The target is a Lon proteolytic domain-containing protein from unclassified Candidatus Micrarchaeota.

Target sequence: MGYQAAPSPHSQAVFQAVAVTEDGSGMLTPFTVTATRGSGRILLDVSESRYGPDTEASLAEARDAAQTLVGSLATTDLRIDFEGAAAQRVSGESGGAAFAIAMVSAVSGAQLRPEGAVSAQLNGTRLAPVGGIDEKILAAEKAGKKFFVVARGQEIKYEQDLNKRIAIVRVDTLAQAASILLLK

Starting minibinder sequence: MDYIIDYEKIRIRVVKSESGGEELYIISLLDKNGKEIAQFSAKNKENAEKALEIAIEYAEEVEKQ

A model of the two together, with the target as the first chain:
């Protein structure tokens, strides 16, 4: 199942990355992806200079993975804007699936389900486990999310208790995650 | 309750189990070869119903293709 790029007037998506703060608690970090005609750049607001090379690499990997669903992005610029001061604490690696799905949404016009969350690294087009998953799932539930997508191999220490509060969805690939998280 | 919703290309399997007074719902989204595309789990009926809605929407979209 694939997505095609939409005509340009609906070229923005809002989603959330899920992070663990220094004190070990989870938090949702809203971000916006804006797709515009361009030269295939990933544009990140320099005022958020706390982002390290891991974030830039993860965004590039997310774009490569998103291209497998929406086609070439060689003429599309993707601007990533994190909202608020909390944006400076997002680990780029664990946000990879969320970044890619938001890119697919922005480019294709398919809307994100407001009740869904995801945290997984990307290995090519496959989802890979992340750290802090229990805290992330709890934060998503507290923010009103109804289901949380994870990599199939993800270990969840308190799964039995968390599953009373939020549905847990295991998938192998970005395409599968996108099919669950995007409206058609 | 255990049941199957069978489409041409997709099968949805719903399994409800109960242990120690707790319910667990497993919703498996399977392709025509029986390979699992996604697995939803919930110990809350409302969340299980939402998961089933999502699985059904997926299946219906695939069947149109």
């Amino acid at each position: 199942m694939g997505y095609q790029a939409a005509p340009s007037p609906h070229s923005q998506a809002v989603f959330q990355a899920v992070a663990v703060t220094e004190d070990g608690s989870g938090m949702l970090t809203p971000f916006t992806v804006t797709a515009t005609r361009g030269s295939g750049r990933i544009l990140l607001d320099v005022s958020e200079s706390r982002y390290g090379p891991d974030t830039e690499a993860s965004l590039a990997e997310a774009r490569d993975a998103a291209q497998t669903l929406v086609g070439s992005l060689a003429t599309t610029d993707l601007r990533i804007d994190f909202e608020g001061a909390a944006a400076q604490r997002v680990s780029g690696e664990s946000g990879g699936a969320a970044f890619a799905i938001a890119m697919v949404s922005a480019v294709s016009g398919a809307q994100l389900r407001p009740e869904g969350a995801v945290s997984a690294q990307l290995n090519g087009t496959r989802l890979a486990p992340v750290g802090g998953i229990d805290e992330k799932i709890l934060a998503a539930e507290k923010a009103g999310k109804k289901f949380f997508v994870v990599a199939r191999g993800q270990e969840i220490k308190y799964e039995q208790d968390l599953n009373k509060r939020i549905a847990i969805v295991r998938v192998d690939t970005l395409a599968q995650a996108a099919s669950i998280l995007l409206l058609k | 309750m255990d049941y199957i919703i069978d489409y041409e290309k997709i099968r949805i399997r719903v399994v409800k189990s109960e242990s120690g007074g707790e319910e667990l719902y497993i919703i498996s989204l399977l392709d025509k070869n029986g390979k699992e595309i996604a697995q939803f789990s919930a110990k809350n009926k409302e969340n299980a119903e939402k998961a089933l809605e999502i699985a059904i929407e997926y299946a219906e979209e695939v069947e149109k293709q």

All structures and outcomes below are computational: prediction, not laboratory measurement, supplies each contact and settles each comparison.

## Variant 1: S41->K

If the binder undergoes S41->K, its complex with the target is predicted to form far less readily than that of the reference, the best design so far and at this point the starting sequence. Binder S41, in strand 4, hydrogen-bonds to target N163 and pairs backbone to backbone with target I168. The lysine variant cannot be placed reliably on the target, so its contacts are unknown. A long, charged side chain may not fit a site that suits a small hydroxyl group, and the serine is kept.

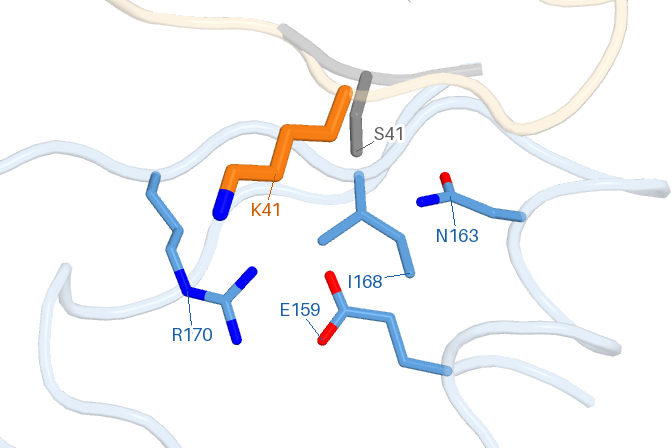
The S41->K site, with the old side chain in gray, the new one in orange and target E159, N163, I168 and R170 in blue. Throughout, dashed lines are the polar contacts of just the one model drawn; a bond that most other predictions lack is treated as absent in the text.

## Variant 2: F40->M

The F40->M variant's predicted binding roughly parallels that of the reference. Binder F40, also in strand 4, rests against the hydrophobic target residues V169 and I180. Methionine retains only the V169 contact, and elsewhere the hydrogen bond from binder K43 to target Q160 disappears. A flexible nonpolar side chain appears to be an adequate substitute for the ring, but it offers no advantage and is not carried forward.

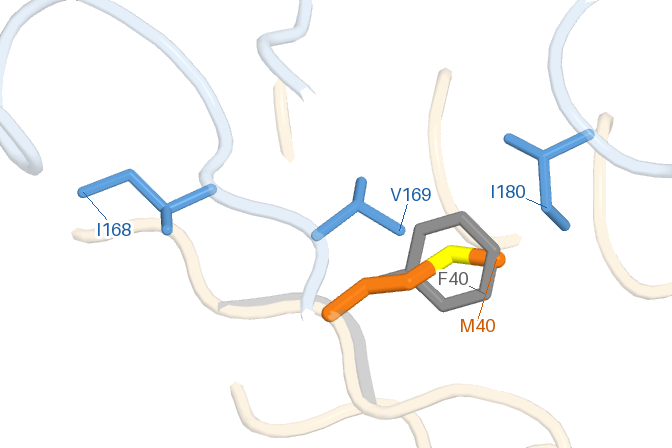
F40->M beside target I168, V169 and I180.

## Variant 3: K50->F

For K50->F, the computed verdict is an improved binder. In helix 1, binder K50 lies against target E115 and forms a salt bridge with it, but also sits near the like charge of target R113. Phenylalanine gives up the salt bridge, stays against E115 and reaches target K146 and F147. Binder E36 also gains packing against target R152. The added nonpolar contact and the relief of charge repulsion probably outweigh the lost ion pair. This variant becomes the reference.

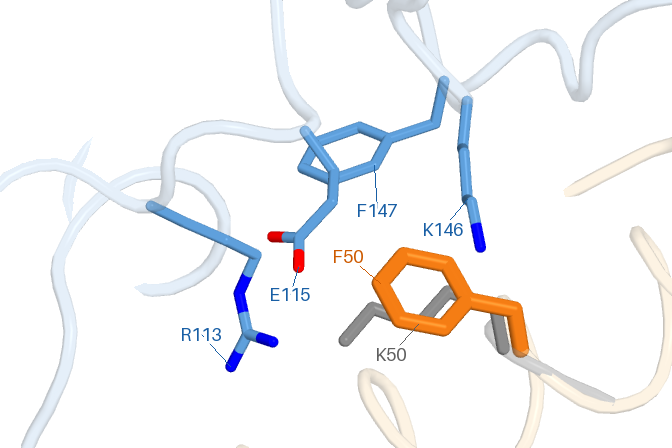
K50->F among target R113, E115, K146 and F147.

## Variant 4: S41->F

Owing to S41->F, the complex is predicted to weaken greatly. In the reference, the binder's strand 4 serine still hydrogen-bonds to target N163 and pairs with the backbone of target I168, whereas the variant has no dependable bound arrangement. Phenylalanine is uncharged, so the likelier problem, shared with lysine, is added bulk together with loss of the hydroxyl. The edit is discarded.

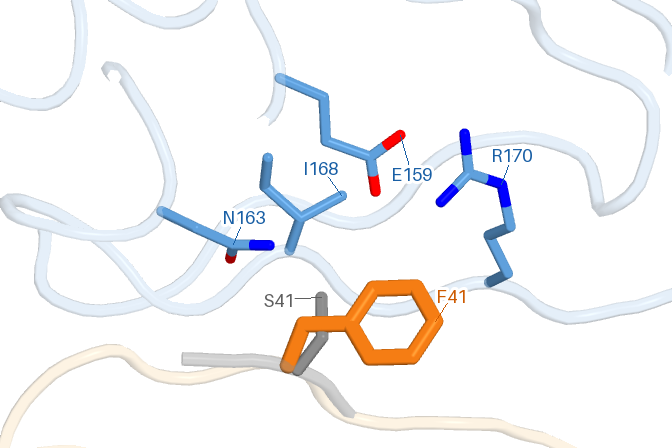
S41->F with target E159, N163, I168 and R170.

## Variant 5: E61->N

With E61->N in the binder, the complex is expected to form about as readily as the reference complex. Binder E61, late in helix 1, only grazes target K184, while asparagine settles against it. Elsewhere, binder A42 loses a backbone hydrogen bond to target N163, and binder K43 loses its hydrogen bond to target Q160. The even result suggests that the negative charge at position 61 contributes little. The reference is unchanged.

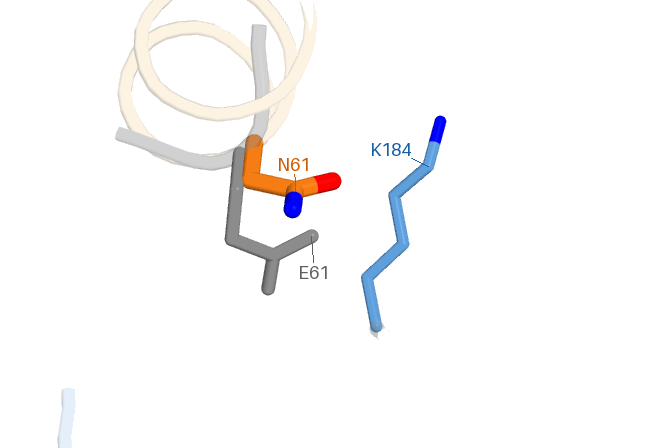
E61->N next to target K184.

## Variant 6: I54->R

In predicted binding, the I54->R variant underperforms the reference by a wide margin. Binder I54 projects from helix 1 onto target F147 and I180. Arginine loses both contacts and lies against target R113 instead, bringing positive charges together. The edit probably pays both for leaving a hydrophobic patch and for introducing repulsion, and isoleucine is retained.

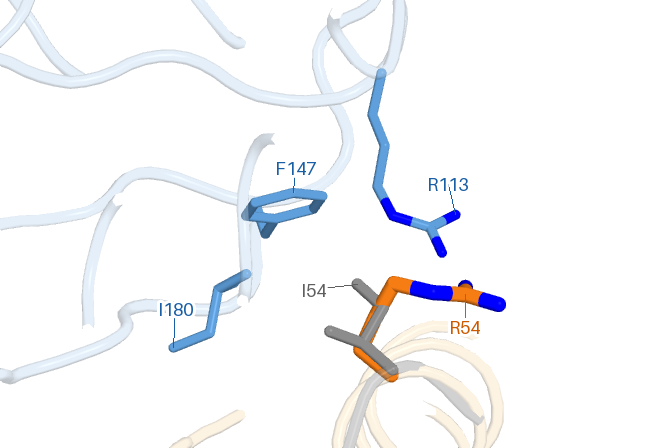
I54->R with target R113, F147 and I180.

## Variant 7: E61->R

The prediction for E61->R is an essentially equivalent binder. Where the binder's helix 1 glutamate makes marginal contact with target K184, arginine packs against that lysine and hydrogen-bonds to the backbone of target S179. These added contacts bring no evident benefit. Acidic, neutral and basic side chains fare alike here, as would be expected of a peripheral position, and E61 stays.

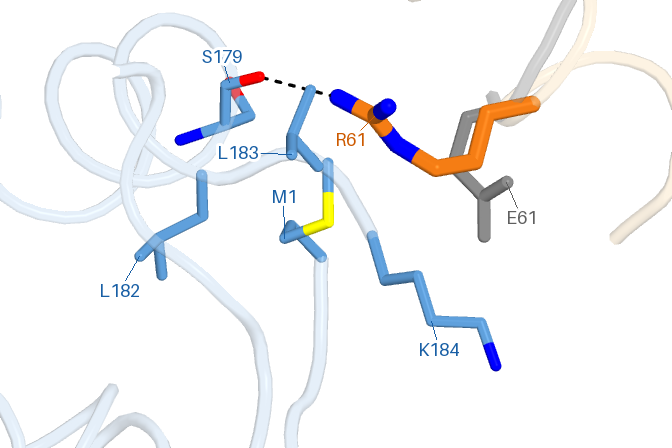
E61->R near target M1, S179, L182, L183 and K184.

## Variant 8: N47->L

As a result of N47->L, the modelled complex strengthens. Binder N47, in helix 1, hydrogen-bonds to the backbone of target R165. Leucine cannot make that bond, but nestles against target K146, R165 and I166. Lysine and arginine have long aliphatic stems, and together with isoleucine these plausibly offer a surface better suited to a nonpolar side chain. The gain comes even though binder E36 loses its packing against target R152 and binder A42 its backbone hydrogen bond to target N163. The reference now carries K50->F and N47->L.

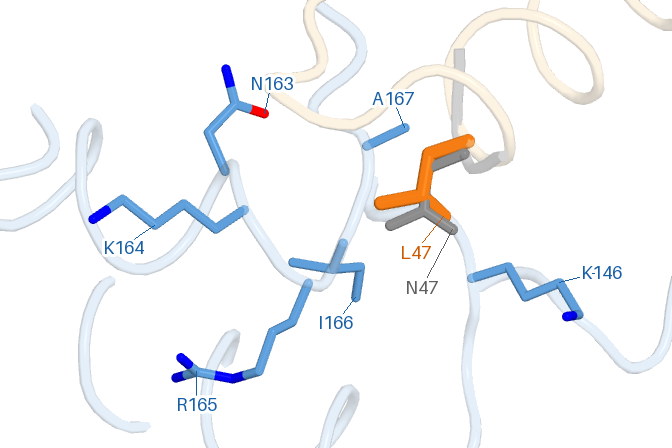
N47->L with target K146 and the target segment from N163 to A167.

## Variant 9: S41->F

If S41->F is made in this updated reference, the complex is predicted to form far less readily. This time the variant's contacts can be examined. Binder F41 preserves the backbone pairing with target I168 and leans on target R170, but the serine's hydrogen bond to target N163 is gone. Further along strand 4, binder I37 loses its backbone hydrogen bond to target R152.

New hydrogen bonds from binder K43 and N44 to the backbones of target Q160 and K164, respectively, do not compensate, nor does a contact between binder E61 and target M1. The pattern is consistent with a need for a small polar residue at position 41, and the edit is dropped.

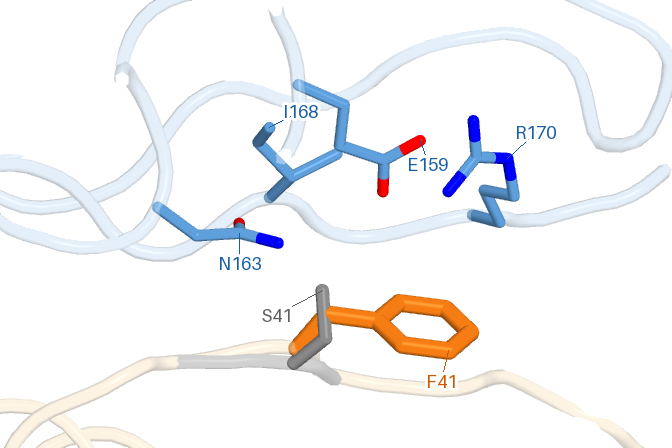
S41->F alongside target E159, N163, I168 and R170.

## Variant 10: K43->D

The K43->D variant's computed binding falls far short of the reference. Binder K43, in the loop after strand 4, lies along target Q160, N163 and K164, hydrogen-bonding to Q160 and pairing with the backbone of N163. Aspartate keeps the N163 and K164 contacts but no longer reaches Q160. Binder N44 gains a hydrogen bond to the backbone of target K164, while binder L47 loses contact with target K146.

Variants 2 and 5 lose the Q160 hydrogen bond without evident cost, so that bond alone is an unlikely explanation. Lost packing against Q160 and the reversal of charge may matter more. Lysine is kept.

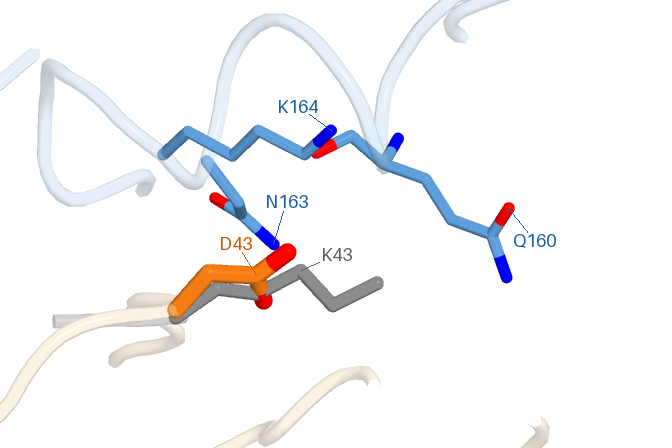
K43->D beside target Q160, N163 and K164.

## Variant 11: K43->N

For K43->N, the predicted verdict is an impaired binder, though less severely so than with aspartate. Asparagine in this binder loop maintains the backbone pairing with target N163 and the packing against target N163 and K164. It hydrogen-bonds to the backbone of target Q160 but no longer packs against that residue. Binder N44 again bonds to the backbone of target K164, and binder A42 and L47 lose their respective contacts with target A167 and K146. Both replacements suggest that lysine's length or positive charge is useful, with a negative charge perhaps adding a further penalty. The reference stands.

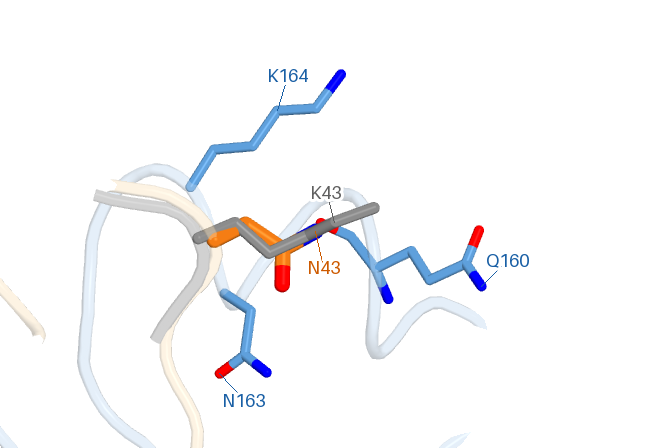
K43->N beside target Q160, N163 and K164.

## Variant 12: A38->D

Owing to A38->D, the complex is expected to weaken sharply. Binder A38, in strand 4, makes only light contact with target R152, R170, V171 and I180, and the aspartate variant yields no trustworthy placement. Although the nearby arginines might seem to invite an acidic residue, there may be little room for one, and burying a carboxylate beside valine and isoleucine is generally costly. Alanine remains.

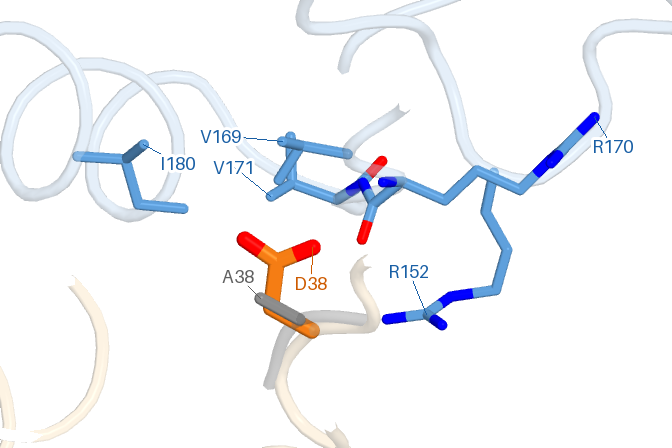
A38->D, with the variant superimposed on the reference's pose, near target R152, V169, R170, V171 and I180.

## Variant 13: I54->Y

If the binder takes on I54->Y, the complex is computed to form much less readily. In the current reference, binder I54 in helix 1 contacts target R113, F147 and I180. Tyrosine keeps R113 and F147 and adds a hydrogen bond to target E115, but loses I180. Binder I37 also loses its backbone hydrogen bond to target R152, and the contacts of binder A42, N44 and L47 shift as in variant 11. Like arginine, tyrosine is larger and more polar than isoleucine and misses I180, which suggests that a compact hydrophobic fit matters more than an extra hydrogen bond. The edit is not adopted.

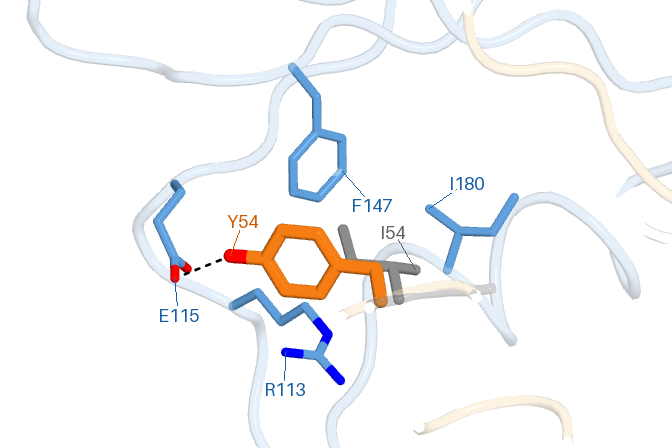
I54->Y among target R113, E115, F147 and I180.

## Variant 14: Y58->T

The Y58->T variant's modelled binding is about level with the reference. Binder Y58, in helix 1, rests on target S179. Threonine keeps that contact, hydrogen-bonds to the S179 backbone and also touches target I180. Once more, binder N44 gains its bond to target K164 while binder A42 and L47 part from target A167 and K146. Because these shifts accompany a neutral outcome here, they probably do not explain the losses in variants 10, 11 and 13 by themselves. The aromatic ring seems dispensable, but the reference keeps Y58.

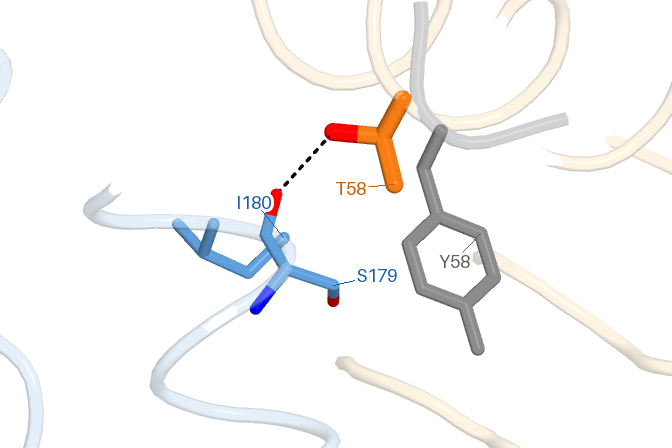
Y58->T next to target S179 and I180.

## Variant 15: I54->R

The computed verdict on I54->R, now made in the presence of binder L47, is an impaired binder. The helix 1 isoleucine contacts target R113, F147 and I180, whereas arginine retains only the like-charged R113. The penalty is clear, though smaller than in variant 6, a difference the contacts do not explain. Lost hydrophobic packing and repulsion are again the likely causes, and the edit is set aside.

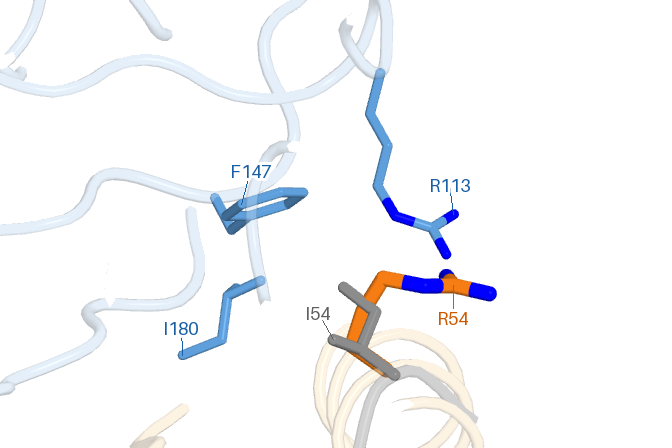
I54->R alongside target R113, F147 and I180.

## Final design and target preferences

The best design overall is variant 8, which combines K50->F and N47->L. It is predicted to bind far better than the starting design, and its interface is modelled with confidence.

Final sequence: MDYIIDYEKIRIRVVKSESGGEELYIISLLDKNGKEIAQFSAKNKELAEFALEIAIEYAEEVEKQ

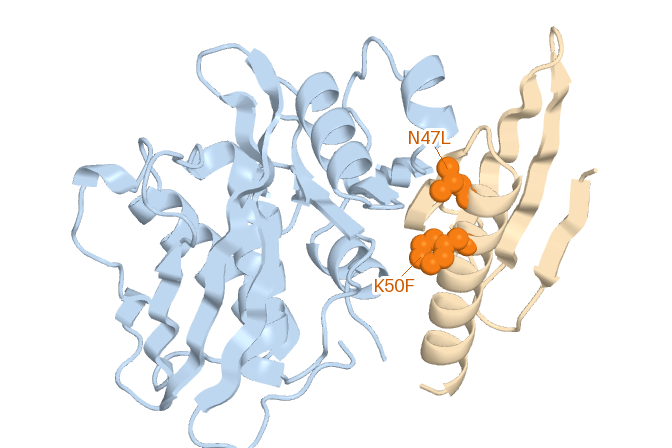
The whole final complex, with the target in pale blue, the binder in pale orange and the side chains that differ from the start as orange spheres.

The predictions favor a binder that pairs a strand with the target and covers the adjacent surface with a helix. On the strand, the backbones of binder Q39 and S41 bond to those of target R170 and I168. Small side chains are preferred at binder positions 38 and 41, namely alanine and a serine that can bond to target N163. Position 40 accepts either phenylalanine or methionine against target V169, and loop position 43 does best with a long lysine lying along target Q160.

On the helix, the predictions favor nonpolar side chains: leucine at binder position 47 against target K146, R165 and I166, phenylalanine at 50 against target E115, K146 and F147, and isoleucine at 54 over target F147 and I180. Binder positions 58 and 61 tolerate the replacements tried. Salt bridges from binder E22, E36 and E57 to target K164, R152 and R113, respectively, appear in both the starting and final models, but their importance is untested. The changes predicted to be harmful are bulky residues at binder position 41, aspartate at 38, short polar or acidic residues at 43, and large polar or positive residues at 54.